A phenylalanine in a loop, flanked by an isoleucine and a valine, was the most distinctive residue of the binding site on the target, a DUF2141 domain-containing protein from Sphingomonadaceae. The site also included other loops and several hydrophobic residues on β-strands.

The target sequence was: MALVISAALLAAAAAPPPTPAPTVEVSVTGLRSAKGQILVCLTTNPKAFPDCSKDKGSVRMAVKAADAGDFAVHAPATGTYAIAVVHDENSNNKMDVAIFVPKEGFGFSRNPAITVGPPSFKSASFAVAGDMRQSIKMKYML

The starting design was an 86-residue helical minibinder: SEEEMEEEIKRFLRELIKAAEEGPEALLEKARELAERAENERVREELEELLEVLEERRRKGKFTDEFVGLMKFAYERLLRELEKNQ

In silico complex, binder last:
Amino acid sequence: MALVISAALLAAAAAPPPTPAPTVEVSVTGLRSAKGQILVCLTTNPKAFPDCSKDKGSVRMAVKAADAGDFAVHAPATGTYAIAVVHDENSNNKMDVAIFVPKEGFGFSRNPAITVGPPSFKSASFAVAGDMRQSIKMKYML
Amino acid sequence: SEEEMEEEIKRFLRELIKAAEEGPEALLEKARELAERAENERVREELEELLEVLEERRRKGKFTDEFVGLMKFAYERLLRELEKNQ
């Protein structure tokens, strides 16, 4: 006589992914082409902005330029953020042309005036307390 | 050599960035100076293209602080990439 004990599979619910992080819906306008990608930098660090490469806590992502009109950036927490975007039309950026005439487009949250230096974090910064939107206008030197 | 060209480009980018901090006219004057100083023919040709662009924007009233700010930002990005690949 074999005693069959069915192990009831206690379905431990898989831990859901964190979902409470606020979402910044971004619309980038003024693109001159749908070629390539938009490189996105979301940061809280005034000393790093607009250069996410210096901020390990930044959210960095690439979006197809064709999708630039509406995409989401997930902020890891509430706080004060700034966004910088770059339109990289070639995705394959090689240093063999137009060295001193940059072909890239640039945009920043809140669309601050750009003077003889990069915009300040303060001028581009905005509060993220819940889901929100940012409209960013791309600027090109050519 | 290609290494010599790249070193000249890095030096010139640093000068252009500094001039951009001073304003549109300083940037234009530096670009003219660098085009005359360039030892590498390709670097000179690229600077001559830059001059044509800057002078056209000046004629159209579009050689603004905003434009110069974007140029500075782009040059800083490029300089970082060139220095990273060392």

Every structure and binding outcome described here was predicted by computation, not measured. In the starting model, binder helices 1 and 3 gathered around the target's Phe100, while helix 4 lay across the target's Phe106, Phe108, Ile114 and Met141. Each round mutated the parent sequence, meaning the best binder so far, and was judged against it.

The first round introduced Arg42→His/Leu70→Ile. Arg42 had only grazed the target's Val97 and Ile99, whereas Leu70, in helix 4, had rested against the target's Phe106, Ile114 and Met141. Predicted binding was weaker, and no reliable complex emerged. A β-branched isoleucine may have suited the helix or its pocket poorly, but the two mutations were not separated.

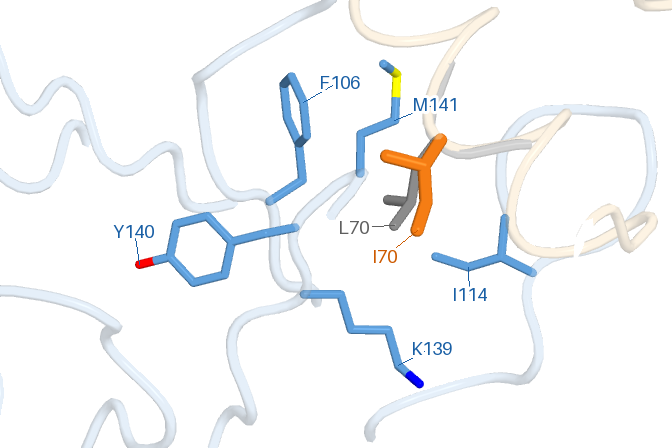
Leu70→Ile beside the target's Phe106, Ile114 and Met141, with the old side chain in gray, the new one in orange and target residues in blue. Dashes in these pictures mark polar contacts in a single prediction; a bond that most other predictions lack is treated as absent in the text.

Phe12→Leu/Glu21→Asp altered helix 1, where Phe12 had leaned on the target's Phe100 and Glu21 had just reached the target's Val116. Predicted affinity was about the same. Leu12 still met Phe100, although the binder's Ile9 no longer did, and the binder's Arg42 gained a hydrogen bond to the target backbone at Met95. An aromatic ring seemed dispensable at position 12, but the parent sequence was retained.

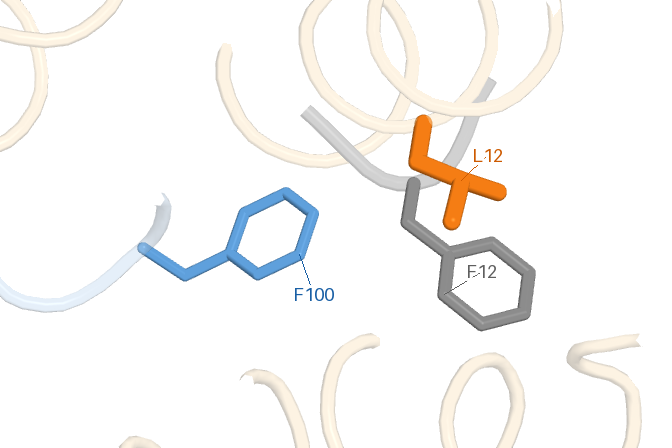
Phe12→Leu next to the target's Phe100.

Leu47→Asp replaced a helix 3 leucine that had also lain against the target's Phe100. Predicted affinity was lower, and the binder could not be placed with confidence. A carboxylate is costly to strip of water, which probably made it a poor neighbor for a phenyl ring in a hydrophobic pocket.

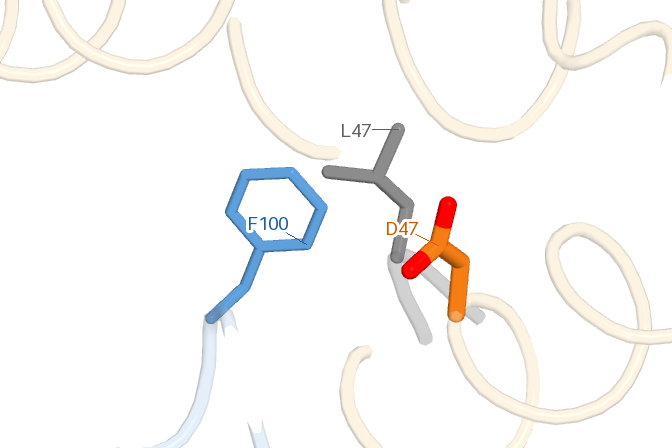
Leu47→Asp, superimposed on the parent's pose, near the target's Phe100.

The fourth round brought Met71→Phe/Arg77→Glu to helix 4. Met71 had touched the target's Met141, and Arg77 had stretched over the target's Val86 and Phe106 while forming a salt bridge with its Glu104. The pair gave weaker predicted binding and no dependable pose. Repulsion between the two glutamates was a plausible cause, though the rigid ring at position 71 may also have contributed.

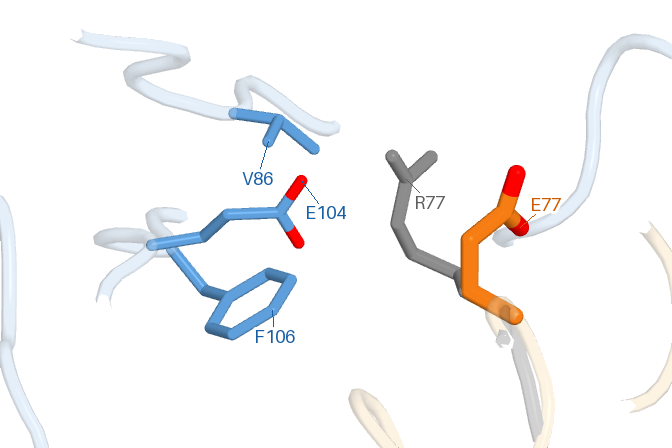
Arg77→Glu, superimposed on the parent's pose, with the target's Val86, Glu104 and Phe106.

Arg42→Glu/Leu70→Lys returned to the arginine at the edge of the interface and the leucine seated among the target's Phe106, Ile114 and Met141. This variant had lower predicted affinity, and its position on the target was uncertain. Burial of the lysine's charge seemed the likelier problem, but the charge reversal at position 42 could not be excluded.

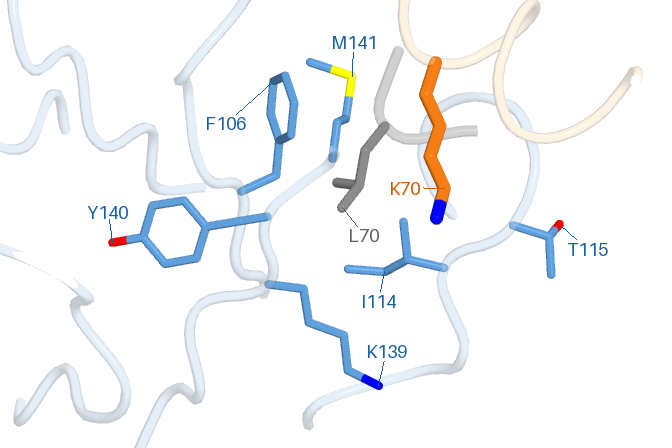
Leu70→Lys among the target's Phe106, Ile114, Lys139 and Met141.

Leu70→Tyr then changed the same hydrophobic contact on its own. Predicted binding was essentially unchanged, and the mutation was not kept. The tyrosine still met the target's Phe106 and Met141, left its Ile114, and hydrogen-bonded to its backbone at Glu104. Nearby, the binder's Phe67 reached the target's Leu142, while the binder's Phe73 parted from the target's Phe108. The pocket apparently accepted a larger, uncharged side chain, with gains and losses roughly cancelling.

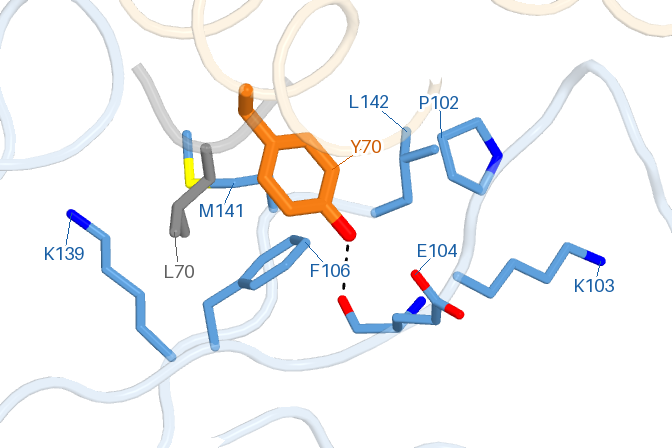
Leu70→Tyr with the target's Glu104, Phe106 and Met141.

Phe73→Trp enlarged a helix 4 ring that had contacted the target's Pro50, Phe106 and Phe108. Predicted affinity stayed level, so the parent sequence stood. The indole kept those partners and added the target's Pro118, but the binder's Glu66 lost its salt bridge to the target's Lys139, among other shifts. Adjustments along the helix may have offset the extra surface.

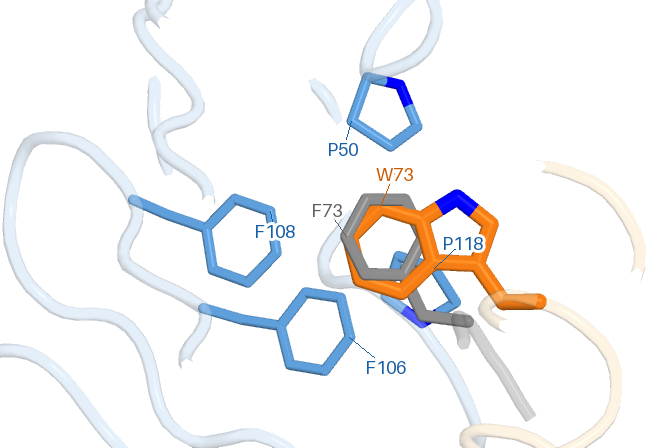
Phe73→Trp against the target's Pro50, Phe106, Phe108 and Pro118.

The eighth round combined Glu46→Trp/Phe73→Ser. Glu46, in helix 3, had hydrogen-bonded to the target backbone at Ile99 and lain alongside the target's Phe100; Phe73 had covered the target's strand phenylalanines. Predicted binding was weaker, with no convincing arrangement of the two chains. Tryptophan cannot accept a hydrogen bond as a carboxylate does, and serine offers little nonpolar surface, so either could have been responsible.

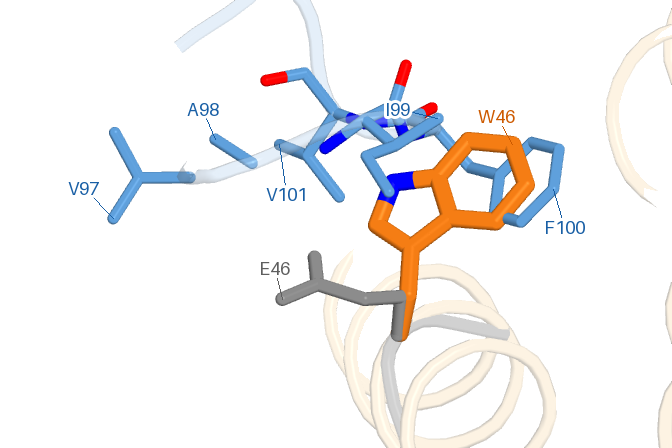
Glu46→Trp, superimposed on the parent's pose, beside the target's Ile99, Phe100 and Val101.

Leu47→Asp/Arg77→Glu put acids in place of the leucine beside the target's Phe100 and the arginine paired with the target's Glu104. The result was lower predicted affinity and no trustworthy model of the complex. Since Leu47→Asp had been unfavorable alone, this round revealed little about position 77.

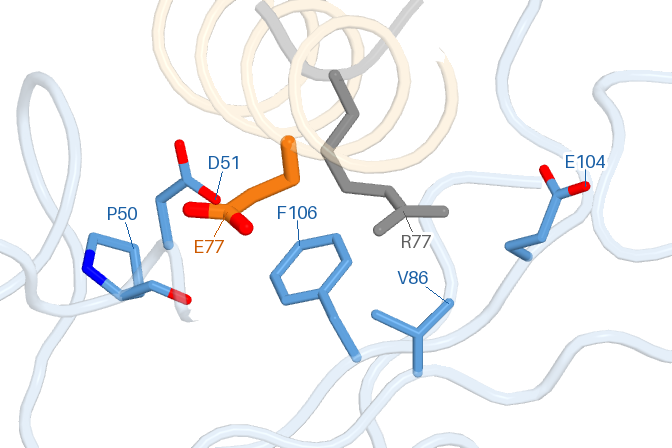
Arg77→Glu near the target's Asp51, Val86, Glu104 and Phe106.

Leu13→Ser shortened a helix 1 residue that had touched the target's Phe100. Predicted affinity hardly moved, and the parent sequence remained. The serine only brushed the ring, suggesting that this part of the pocket contributed little.

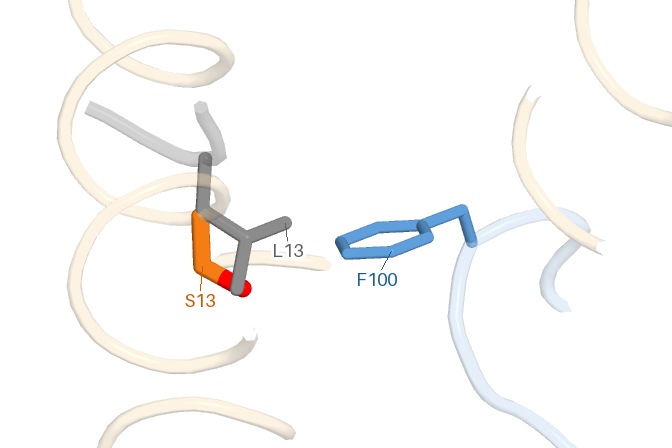
Leu13→Ser beside the target's Phe100.

In the next round, Phe73→Met replaced the ring that had faced the target's Pro50, Phe106 and Phe108. Predicted binding was much stronger, and the variant became the parent sequence. Methionine gave up Pro50 but kept both phenylalanines. Elsewhere, the binder's Val68 met the target's Val116, its Lys72 hydrogen-bonded to that valine's backbone, and its Ile9 reached the target's Met95, although its Asp65 and Leu78 each lost a contact. A flexible thioether may have fitted the aromatic surface while letting helix 4 settle in a way that neither phenylalanine nor tryptophan allowed.

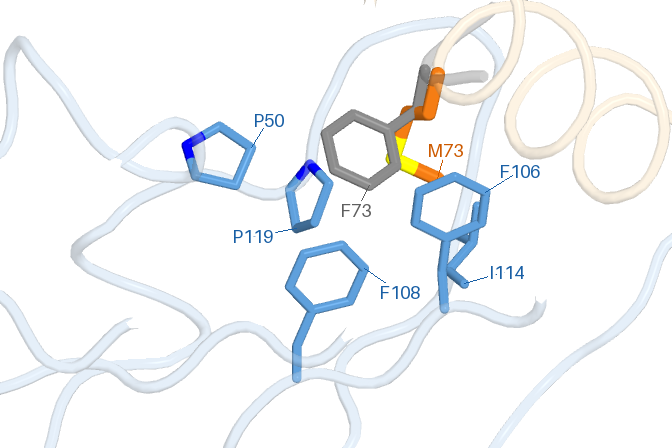
Phe73→Met with the target's Pro50, Phe106, Phe108 and Ile114.

Glu6→Gln/Leu78→Ile followed. Glu6, in helix 1, had rested on the target's Met95, and Leu78, in helix 4, had by now only skimmed the target's Met95 and Ile99. Predicted affinity was lower. Gln6 kept its contact and Ile78 met Ile99, but the binder's Lys72 lost its hydrogen bond and its Val53 left the target's Val101. A small shift of the binder might have been responsible, though it could not be assigned to either mutation.

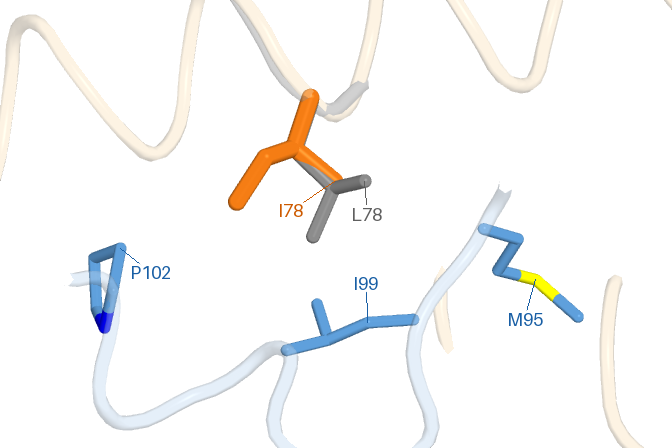
Leu78→Ile near the target's Met95, Ile99 and Pro102.

Leu16→Tyr changed another helix 1 neighbor of the target's Phe100. Predicted binding was much weaker. The tyrosine made no consistent contact with the target, and the binder's Glu46 stopped packing against the target's Ile99. The bulkier, more polar side chain probably could not fit where leucine had.

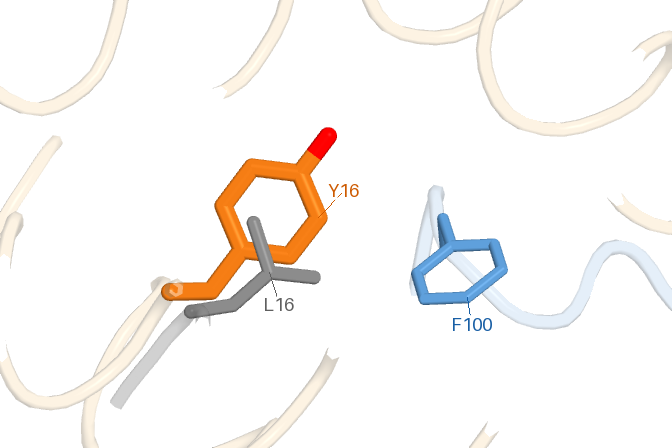
Leu16→Tyr near the target's Phe100.

Leu50→Pro fell within helix 3, where the leucine had spanned the target's Phe100 and Val101. Predicted affinity was far lower. Proline still touched both residues, and only the contact between the binder's Val53 and the target's Val101 disappeared, which hardly explained so large an effect. Proline lacks a backbone amide hydrogen and may have destabilized the helix.

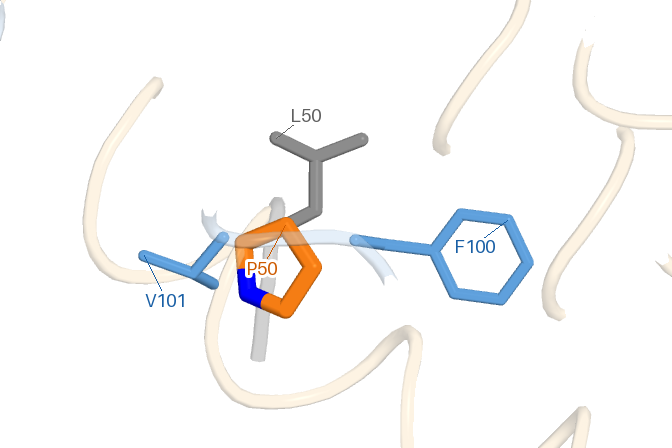
Leu50→Pro beside the target's Phe100 and Val101.

Arg57→Glu/Leu78→Gln replaced a helix 3 arginine that had hydrogen-bonded to the target backbone at Met141, along with the leucine loosely adjoining the target's Met95 and Ile99. Predicted binding was comparable, and neither mutation was carried forward. Glu57 lay against the target's Leu142, while Gln78 bonded to the target backbone at Ile99. The new hydrogen bond may have compensated for the old.

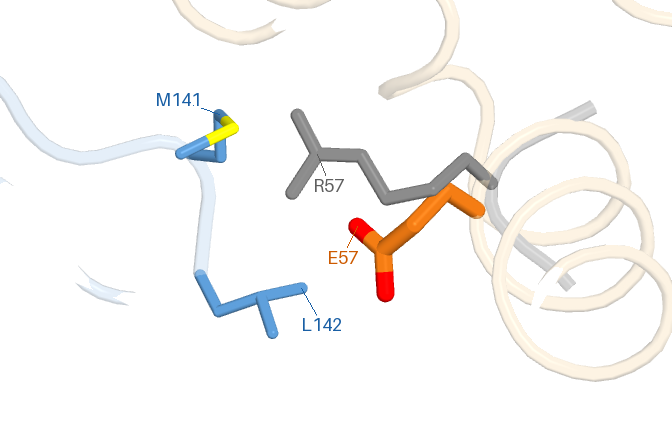
Arg57→Glu with the target's Met141 and Leu142.

Lys72→His/Glu81→Lys changed two helix 4 residues. Lys72 had bonded to the target backbone at Val116, and Glu81 had scarcely reached the target's Asn93. Predicted affinity was higher, and both mutations were kept. His72 preserved the hydrogen bond, whereas Lys81 had no persistent partner. The binder's Met73 now also reached the target's Ile114 and Pro118, its Asp65 regained the target's Thr115, and its Leu70 lost contact with Ile114. Closer seating against this target loop was a possible explanation, but neither mutation was tested alone.

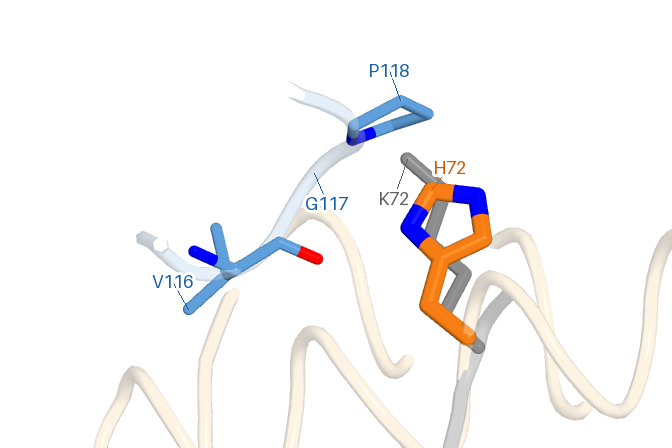
Lys72→His beside the target's Val116, Gly117 and Pro118.

The best design overall carried Lys72→His/Phe73→Met/Glu81→Lys, with a confidently modelled interface and much stronger predicted binding than the starting design.

Its sequence was: SEEEMEEEIKRFLRELIKAAEEGPEALLEKARELAERAENERVREELEELLEVLEERRRKGKFTDEFVGLMHMAYERLLRKLEKNQ

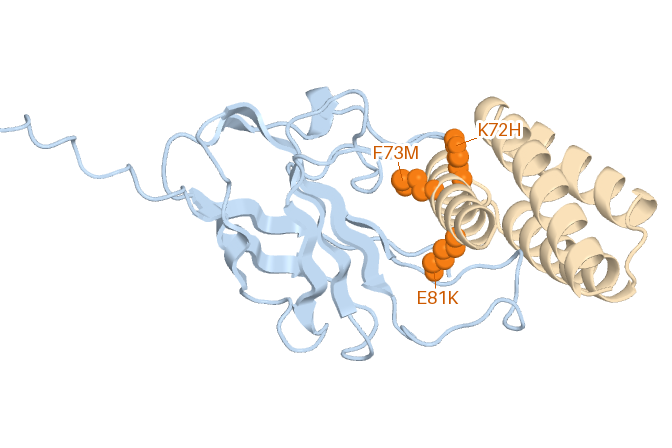
The whole final complex, with the target in pale blue, the binder in pale orange and side chains that differ from the start as orange spheres.

Taken together, the predictions favored a binder that enclosed the target's Phe100 in a hydrophobic pocket. Leucines suited binder positions 16, 47 and 50, while the binder's Glu46 and Tyr75 hydrogen-bonded to the backbone of that target loop. Binder positions 12 and 13 tolerated smaller residues.

Along helix 4, the clearest preference was for methionine over an aromatic ring at position 73, facing the target's Phe106 and Phe108. Position 70 accepted leucine or tyrosine, and His72, bonded to the target backbone at Val116, was favored in combination with Lys81. The best model also retained the binder's Arg77, paired with the target's Asp88 and Glu104. The predictions disfavored aspartate at binder position 47, tyrosine at 16 and proline at 50. Isoleucine or lysine at 70, tryptophan at 46, serine at 73 and glutamate at 77 also looked unfavorable, though each was seen only alongside another mutation.